Student: The target is Cupin from Roseateles: MPDGPLRLLVNRYVIREGANLPWHLHPEQRYAYVESGSIRVEDERGNSQVYAPGQTLVEQRQVVHRGINLGQGEVSLLVFDYVPRGVHTNTVVRTSAP

The starting antibody Fv, numbered sequentially along each chain, is: VH: EVKLQQSGAELARPGTSVKLSCKASGYTLTDHPMQWIKQRPGQGLEWIGAVNPEIGYTRFSQKFKGKATLTADKSSSTAYMQLSSLSSEDSAVYFCARQHPIPGPSGSIYLDYWGQGTSVTVSA VL: DIVMTQSQKFMSTSIGDRVSITCKASQNIGKFLAWYQQKPGQSPKLLIYSASTRATGVPDRFIGSESGTDFTLTISNMQSEDLADYFCQQDGKYPYAFGAGTKLELK

A model of the two together, with the target as the first chain:
């Protein structure tokens, strides 16, 4: 949890069939709930895990990772970011893989 | 700079197969899906299918199921389309096009870079 | 499958005019539509995605809009370099079909 006054950002993110999330990181720890579809999350340390509908994922702050939509149809995520007040985003995209 | 360099023109006989290539440079091939599009002379664009090079996942329009095969080779940074059982209907220019990887609230898809096209001519 | 209809195959126009090219989807596709420009002997070039967002480097005179399943590409103050074929493509549902195209010609 970051220090000081916090703001909760809640967004629904869609990952299209056949699409990948590029390598990225979150300055603050991200919490997500899989509403639909199956997603494989891989991190820079070589860890990999598949998440299905109804599962929650926690993405550690500052850890570079990516997501891959494994199924037919879209992946829908409900995403929760606790960020310092005045911060509007919690994603930094890397231009290359780790 | 991102570039998709397609293989040269093909002249083929009916009933044979051809394999077209699309070499990607300026980005990592497996970070982006690739779509393939057909254009017959003087006609519009026809969507063939798409491949996700990271996992080998493919989708095709119904017309091209059994006609087209889409593959990719990470080590050569090259996507391929094989067209089988060629007929005069397959004479066209074929484009590869890079799909922008869009995660986000909208999930929009678009083709931000296109190859120069490969002409395939099928003659009796 | 979703059908994309561009009812005008040819449109005659003059330099400086305001031109609107239409594309109609056979079912609701939200904002999942892109516009491409193709000049003779060239590959298509992305103009607009998400129905109304201009791609990098595309002049402000290209304006995308939508109402329900009707999509419009408007070119304000038409220039000579805008004479080309224009195609819509839907990306709401596989197969990602194109419209048949609209060719802009000088009067």
């Amino acid at each position: 949890m970051p220090d000081g006054p916090l703001r909760l950002l809640v967004n629904r993110y869609v990952i299209r069939e056949g699409a990948n999330l590029p390598w990225h990181l979150h300055p603050e720890q991200r919490y997500a709930y899989v509403e639909s579809g199956s997603i494989r999350v891989e991190d820079e340390r070589g860890n990999s895990q598949v998440y299905a509908p109804g599962q929650t994922l926690v993405e550690q702050r500052q850890v570079v990772h990516r997501g891959i939509n494994l199924g037919q149809g879209e992946v829908s995520l409900l995403v929760f970011d606790y960020v310092p007040r005045g911060v509007h985003t919690n994603t930094v995209v890397r231009t290359s893989a780790p | 700079e991102v570039k998709l360099q397609q293989s040269g023109a093909e002249l083929a006989r009916p009933g044979t197969s051809v394999k077209l290539s699309c070499k990607a440079s300026g980005y990592t091939l497996t970070d982006h899906p690739m779509q393939w599009i057909k254009q017959r002379p003087g006609q519009g664009l026809e969507w063939i299918g798409a491949v996700n090079p990271e996992i080998g996942y493919t989708r095709f329009s119904q017309k091209f199921k059994g006609k087209a095969t889409l593959t990719a080779d990470k080590s050569s940074s090259t996507a391929y389309m094989q067209l089988s059982s060629l007929s005069s209907e397959d004479s066209a220019v074929y484009f590869c096009a890079r799909q922008h990887p869009i995660p986000g609230p909208s999930g929009s898809i678009y083709l931000d870079y296109w190859g120069q096209g490969t002409s395939v001519t099928v003659s009796a | 499958d979703i059908v994309m209809t561009q009812s005008q195959k040819f449109m005659s126009t003059s330099i400086g005019d305001r031109v609107s090219i239409t594309c109609k989807a056979s079912q609701n596709i939200g904002k999942f539509l892109a516009w491409y420009q193709q000049k003779p002997g060239q590959s298509p070039k992305l103009l607009i995605y998400s129905a109304s967002t201009r791609a990098t480097g595309v002049p402000d005179r290209f304006i995308g809009s939508e109402s329900g399943t009707d999509f419009t590409l408007t070119i304000s103050n038409m220039q000579s370099e805008d004479l080309a074929d224009y195609f819509c493509q839907q990306d709401g549902k596989y197969p990602y079909a194109f419209g048949a195209g609209t060719k802009l010609e000088l009067k």

Tutor: Every structure and binding outcome here is predicted rather than measured.

Student: Consider VH N52Q with VH P103R. Does this raise, lower, or preserve binding?

Tutor: It lowers predicted binding sharply, so the starting design stays. VH Asn52 hydrogen-bonds to target Asn20 and the Gly18 backbone, while VH Pro103 rests on target Leu21. A longer amide or a new charge may fit poorly, but the variant has no reliable pose to inspect.

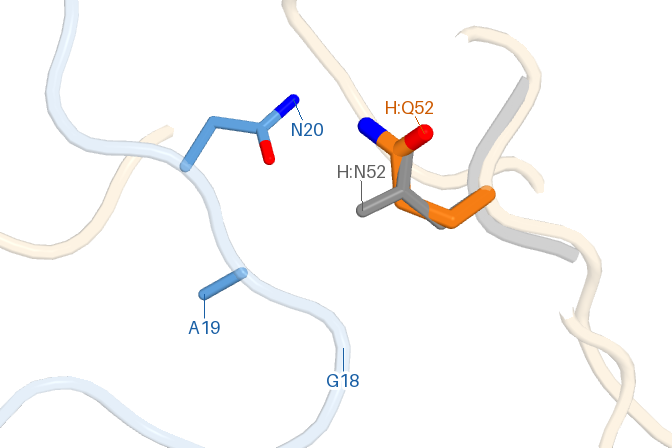
VH N52Q is overlaid on the earlier pose near target Gly18, Ala19 and Asn20, with the old side chain gray, the new orange and the target blue. Each close-up shows one of several predicted models, with close polar atoms joined by dashes; some don't hold up in repeat predictions, and the text doesn't count them.

Student: Is the binder improved by VH H100Y with VL Y94F?

Tutor: It appears so in the model, and this becomes the current lead. VH Tyr100 lies against target Pro22, where histidine had no stable contact. VL Phe94 still touches target Glu17, though the hydroxyl's backbone bond is gone. Either mutation could be responsible.

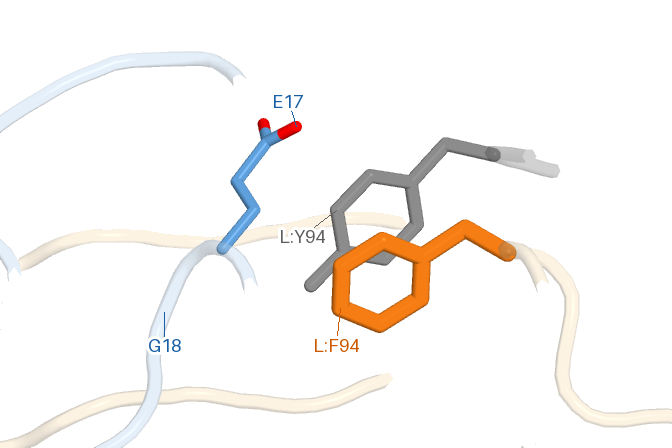
VL Y94F is shown with target Glu17 and Gly18.

Student: Is the effect of VH N52D with VH G107R on affinity positive, negative, or null?

Tutor: Strongly negative, by prediction. Aspartate removes the side-chain hydrogen-bond donor of VH Asn52. Arginine adds bulk and like charge where the VH Gly107 backbone bonds to target Arg16. Either might explain why no dependable pose emerges.

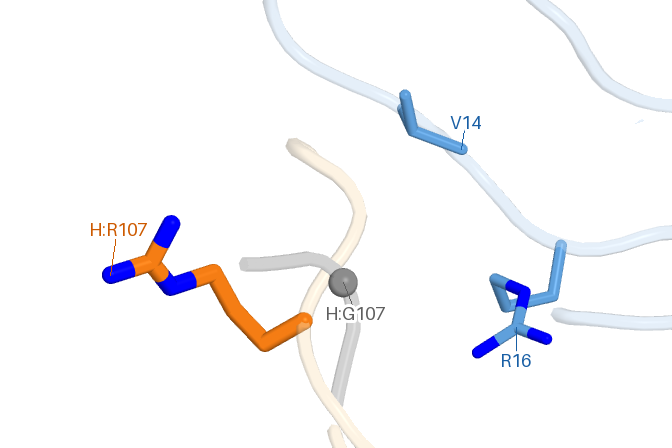
VH G107R is overlaid on the earlier pose beside target Val14 and Arg16.

Student: What is your verdict on VH I55M, VH G107D and VL D91E: help, hindrance, or neither?

Tutor: A large predicted hindrance, leaving the pose uncertain. In the current lead, VH Ile55 touches target Leu70, and the VH Gly107 and VL Asp91 backbones both hold target Arg16. Disturbing that arrangement is a plausible cause.

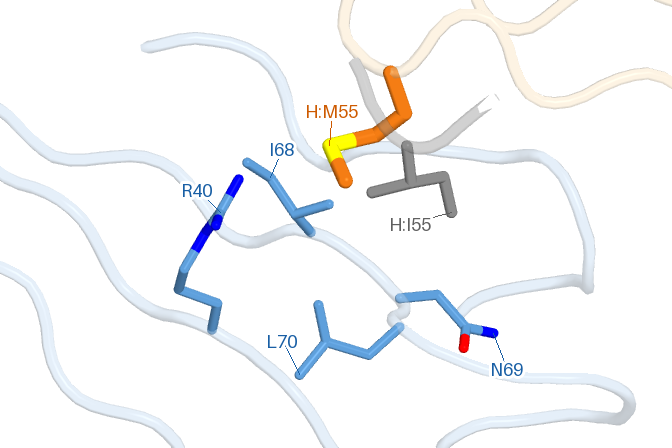
VH I55M is shown with target Arg40, Ile68, Asn69 and Leu70.

Student: Do VH R59A and VH G104R raise, lower, or preserve binding?

Tutor: They lower predicted binding greatly, and no convincing complex forms. Alanine cannot keep VH Arg59's salt bridge to target Glu17. The new arginine replaces a glycine that only grazes target Tyr13 and Val14, and its share is unclear.

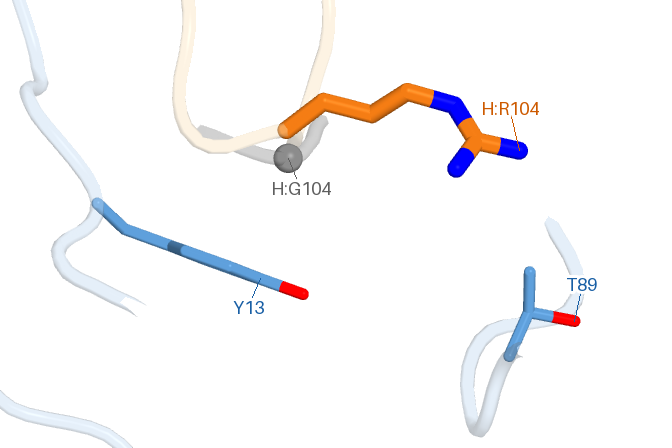
VH G104R is shown with target Tyr13 and Thr89.

Student: Is the binder improved by VH P103I, VH S108T and VL G92Y?

Tutor: The prediction says so, and all three carry forward. VH Ile103 keeps target Pro22 and Val93 and trades Thr91 for His24, so a branched hydrophobic side chain may suit this patch. VH Thr108 makes no lasting contact, and VL Tyr92 retains the backbone bond to target Arg16, which VL Phe32 now also touches.

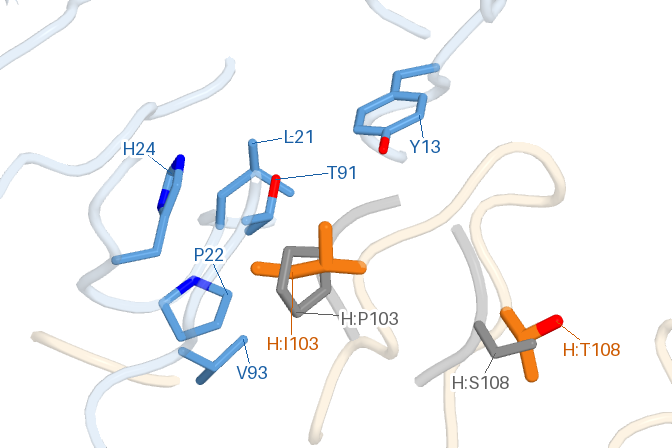
VH P103I and S108T are shown with target Pro22, His24, Thr91 and Val93.

Student: Is the effect of VH P101Q with VH Y110L positive, negative, or null?

Tutor: Strongly positive for modelled affinity, making this the current lead. VH Pro101 merely brushed target Asn20 and Pro22. Glutamine, whose amide can donate and accept hydrogen bonds, bonds to the target backbone at Val14 and Arg16 and lies against Ile15 and Arg16. VH Leu110 reaches target Pro98, which the tyrosine did not.

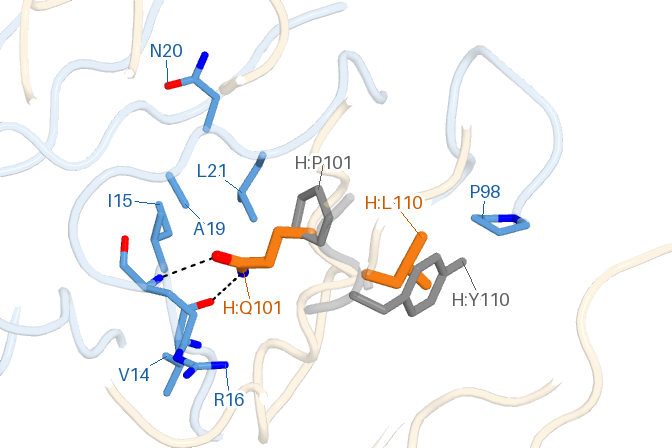
VH P101Q and Y110L are shown with target Val14, Ile15, Arg16 and Pro98.

Student: Are VH E54K, VH I102F and VL Y92F a help, a hindrance, or neither?

Tutor: A predicted hindrance. VH Glu54 forms salt bridges with target Arg40 and Arg66. Lysine pairs with target Glu42 instead but faces both arginines, probably a poor trade. VH Phe102 gains packing against target Pro98, and VL Phe92 keeps its backbone bond.

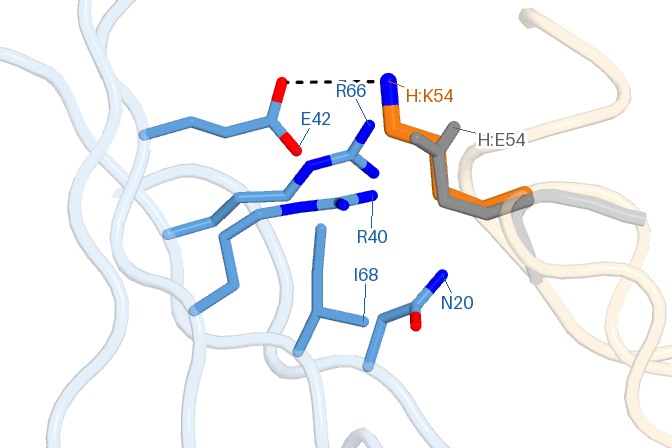
VH E54K is shown with target Arg40, Glu42 and Arg66.

Student: Consider VH I55V, VH G104D and VL Y49D. Do they raise, lower, or preserve binding?

Tutor: They preserve predicted binding, and the current lead stays. VH Val55 remains peripheral, VH Asp104 loses glycine's backbone bond to target Val14, and VL Asp49 lets go of target Pro98. Those contacts seem dispensable.

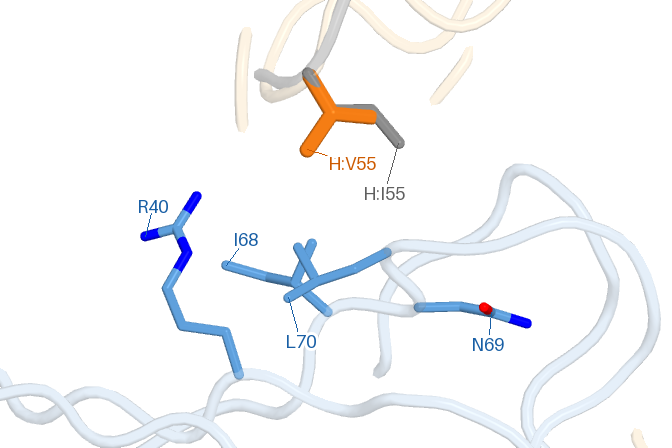
VH I55V is shown with target Arg40, Ile68 and Leu70.

Student: Is the binder improved by VH I55T, G104D and L110R?

Tutor: It appears not; computed binding hardly changes. VH Thr55 skims target Ile68 to Leu70, as isoleucine does. The bond to target Val14 goes again, and VH Arg110 leaves target Pro98, while VL Tyr96 gains a bond to target Arg16.

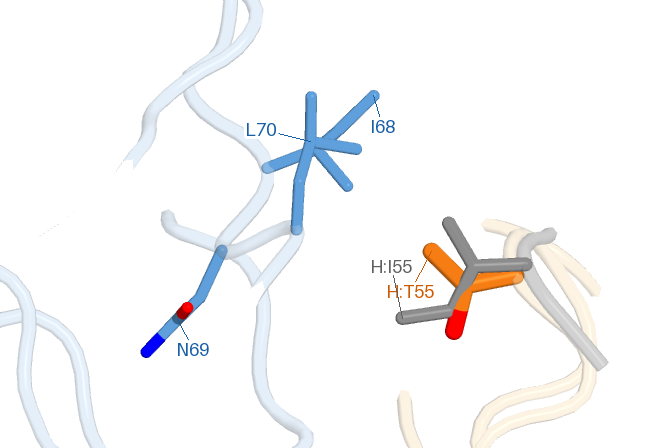
VH I55T is shown with target Ile68, Asn69 and Leu70.

Student: Is the effect of VH D31Y with VH G104I positive, negative, or null?

Tutor: Essentially null, as modelled. VH Tyr31 exchanges a hydrogen bond to target Trp23 and a salt bridge to Arg66 for packing against both and Pro98, perhaps an even trade. VH Ile104 loses the bond to target Val14.

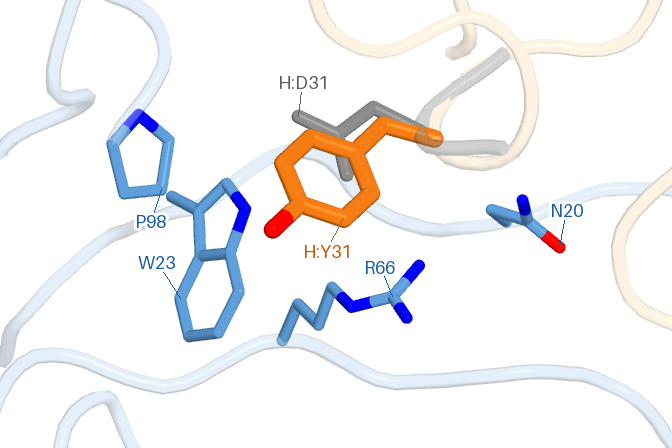
VH D31Y is shown with target Asn20, Trp23, Arg66 and Pro98.

Student: What is your verdict on VH I103F, VH L110E and VL F32Y?

Tutor: A hindrance to expected binding. VH Phe103 keeps isoleucine's contacts, and VL Tyr32 still meets target Arg16. VH Glu110 loses target Pro98, but so did arginine without evident cost, so the contacts do not explain this decline.

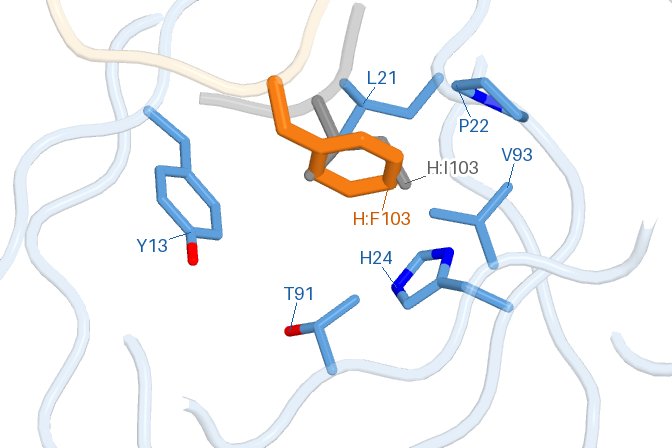
VH I103F is shown with target Tyr13, Leu21, Pro22 and His24.

Student: Do VH Y57H and VH S106D raise, lower, or preserve binding?

Tutor: They preserve it in the prediction. VH His57, another polar ring, reproduces tyrosine's hydrogen bond to target Glu17 and its packing against Glu17 and Gly18. VH Asp106 gives up only glancing contacts with target Val14 and Arg16.

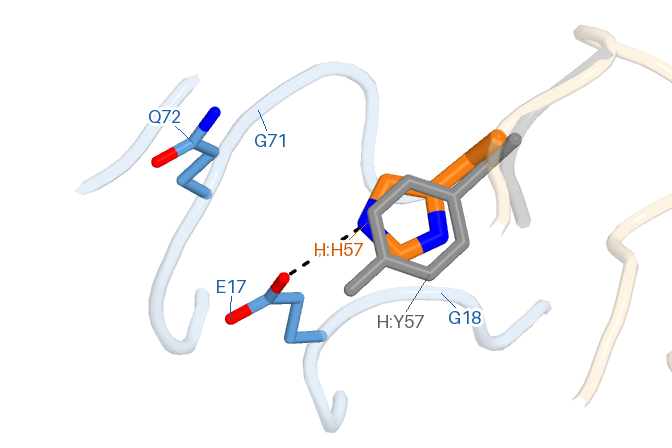
VH Y57H is shown with target Glu17, Gly18 and Gln72.

Student: Is the binder improved by VH R59H, VH L110Y and VL F94K?

Tutor: It appears not; predicted binding is similar. VH His59 loses the salt bridge to target Glu17, but VL Lys94 supplies one, possibly compensating. Restoring VH Tyr110 drops the contact with target Pro98, suggesting leucine is not essential.

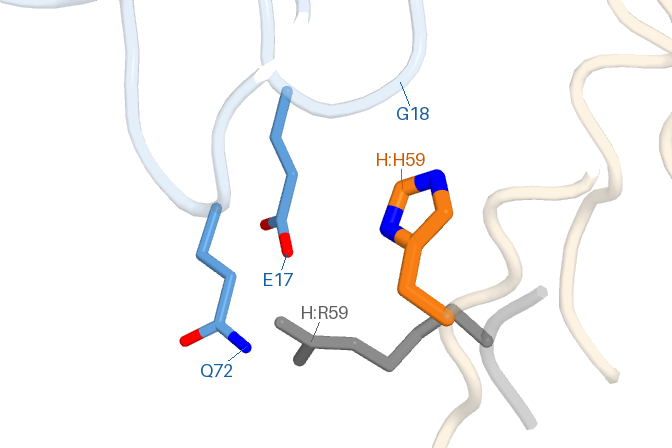
VH R59H is shown with target Glu17, Gly18 and Gln72.

Student: Is the effect of VH T30V with VH I109G positive, negative, or null?

Tutor: Strongly negative for computed affinity. In the current lead, VH Ile109 lies against target Arg16. Glycine removes that support, and VL Asp91's salt bridge to the same arginine disappears. This may be the main cost, though VH Val30 also loses a backbone bond to target Arg66.

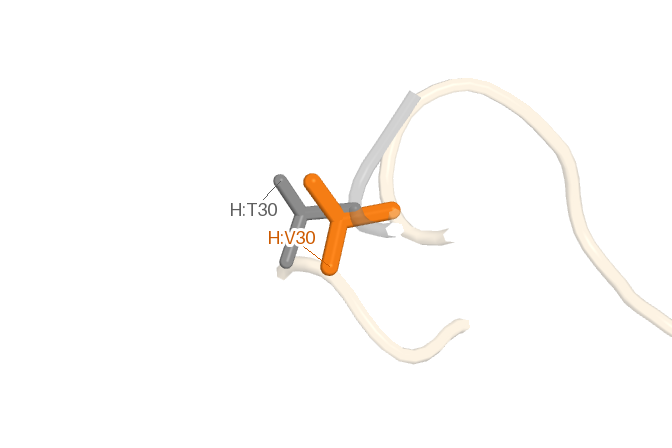
VH T30V is shown with no target residue near enough to draw.

Student: Are VH H32T and VH Q101V a help, a hindrance, or neither?

Tutor: A hindrance, the model suggests. VH position 32 only grazes target Asn20 either way. VH Val101 has no amide to bond with the target backbone at Val14 and Arg16, which is the likelier cause.

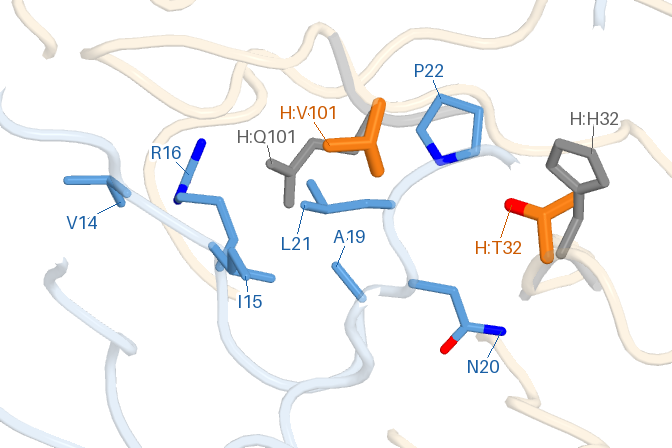
VH Q101V and H32T are shown with target Val14, Ile15, Arg16 and Asn20.

Student: Consider VH N52L, I55W and D112M. Do they raise, lower, or preserve binding?

Tutor: They lower predicted binding sharply, and the pose shifts. VH Trp55 gains packing against target Arg40, Ile68 and Leu70, as VH Met112 does against target Pro98. However, VH Leu52 loses the hydrogen bonds to target Gly18 and Asn20, which extra hydrophobic contact may be unable to replace.

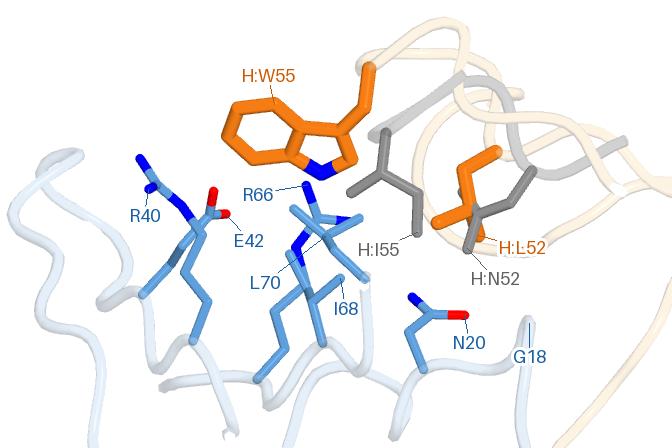
VH I55W and N52L are shown with target Gly18, Asn20, Arg40, Ile68 and Leu70.

Student: Which design is best overall?

Tutor: The current lead, predicted to bind far better than the start. It carries VH H100Y, P101Q, P103I, S108T and Y110L, plus VL G92Y and Y94F: VH: EVKLQQSGAELARPGTSVKLSCKASGYTLTDHPMQWIKQRPGQGLEWIGAVNPEIGYTRFSQKFKGKATLTADKSSSTAYMQLSSLSSEDSAVYFCARQYQIIGPSGTILLDYWGQGTSVTVSA VL: DIVMTQSQKFMSTSIGDRVSITCKASQNIGKFLAWYQQKPGQSPKLLIYSASTRATGVPDRFIGSESGTDFTLTISNMQSEDLADYFCQQDYKFPYAFGAGTKLELK

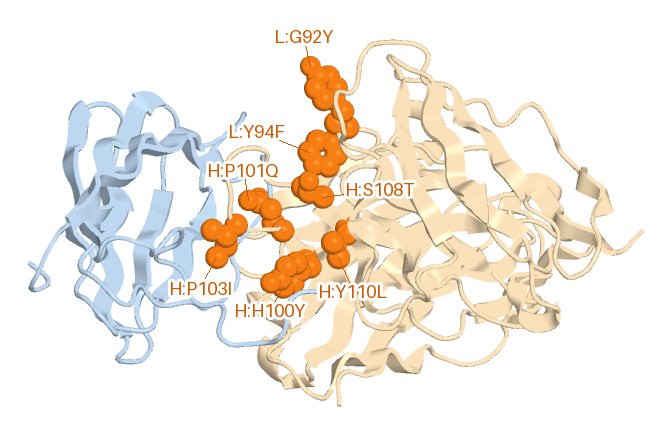
The whole complex shows the target in pale blue, the binder in pale orange and the changed side chains as orange spheres.

Student: What does this target want from a binder?

Tutor: The predictions favor amides that bond to the target backbone, at VH Asn52 and Gln101. They favor surrounding target Arg16 with packing from VH Ile109 and VL Phe32, an acid at VL Asp91, and backbone bonds from VH Gly107 and VL Tyr92. They also favor hydrophobic VH Ile103 against target Pro22 and its neighbors, acidic VH Glu54 facing target Arg40 and Arg66, and a polar ring at VH 57 plus a nearby positive charge for target Glu17.

VH positions 31, 55, 104 and 110 tolerate some change. Variants that replace VH Asn52, Gln101 or Gly107, strip the side chain from VH Ile109, or reverse the charge of VH Glu54 all fare worse in the model. Those are the changes to avoid, although each comes with other mutations that may share the blame.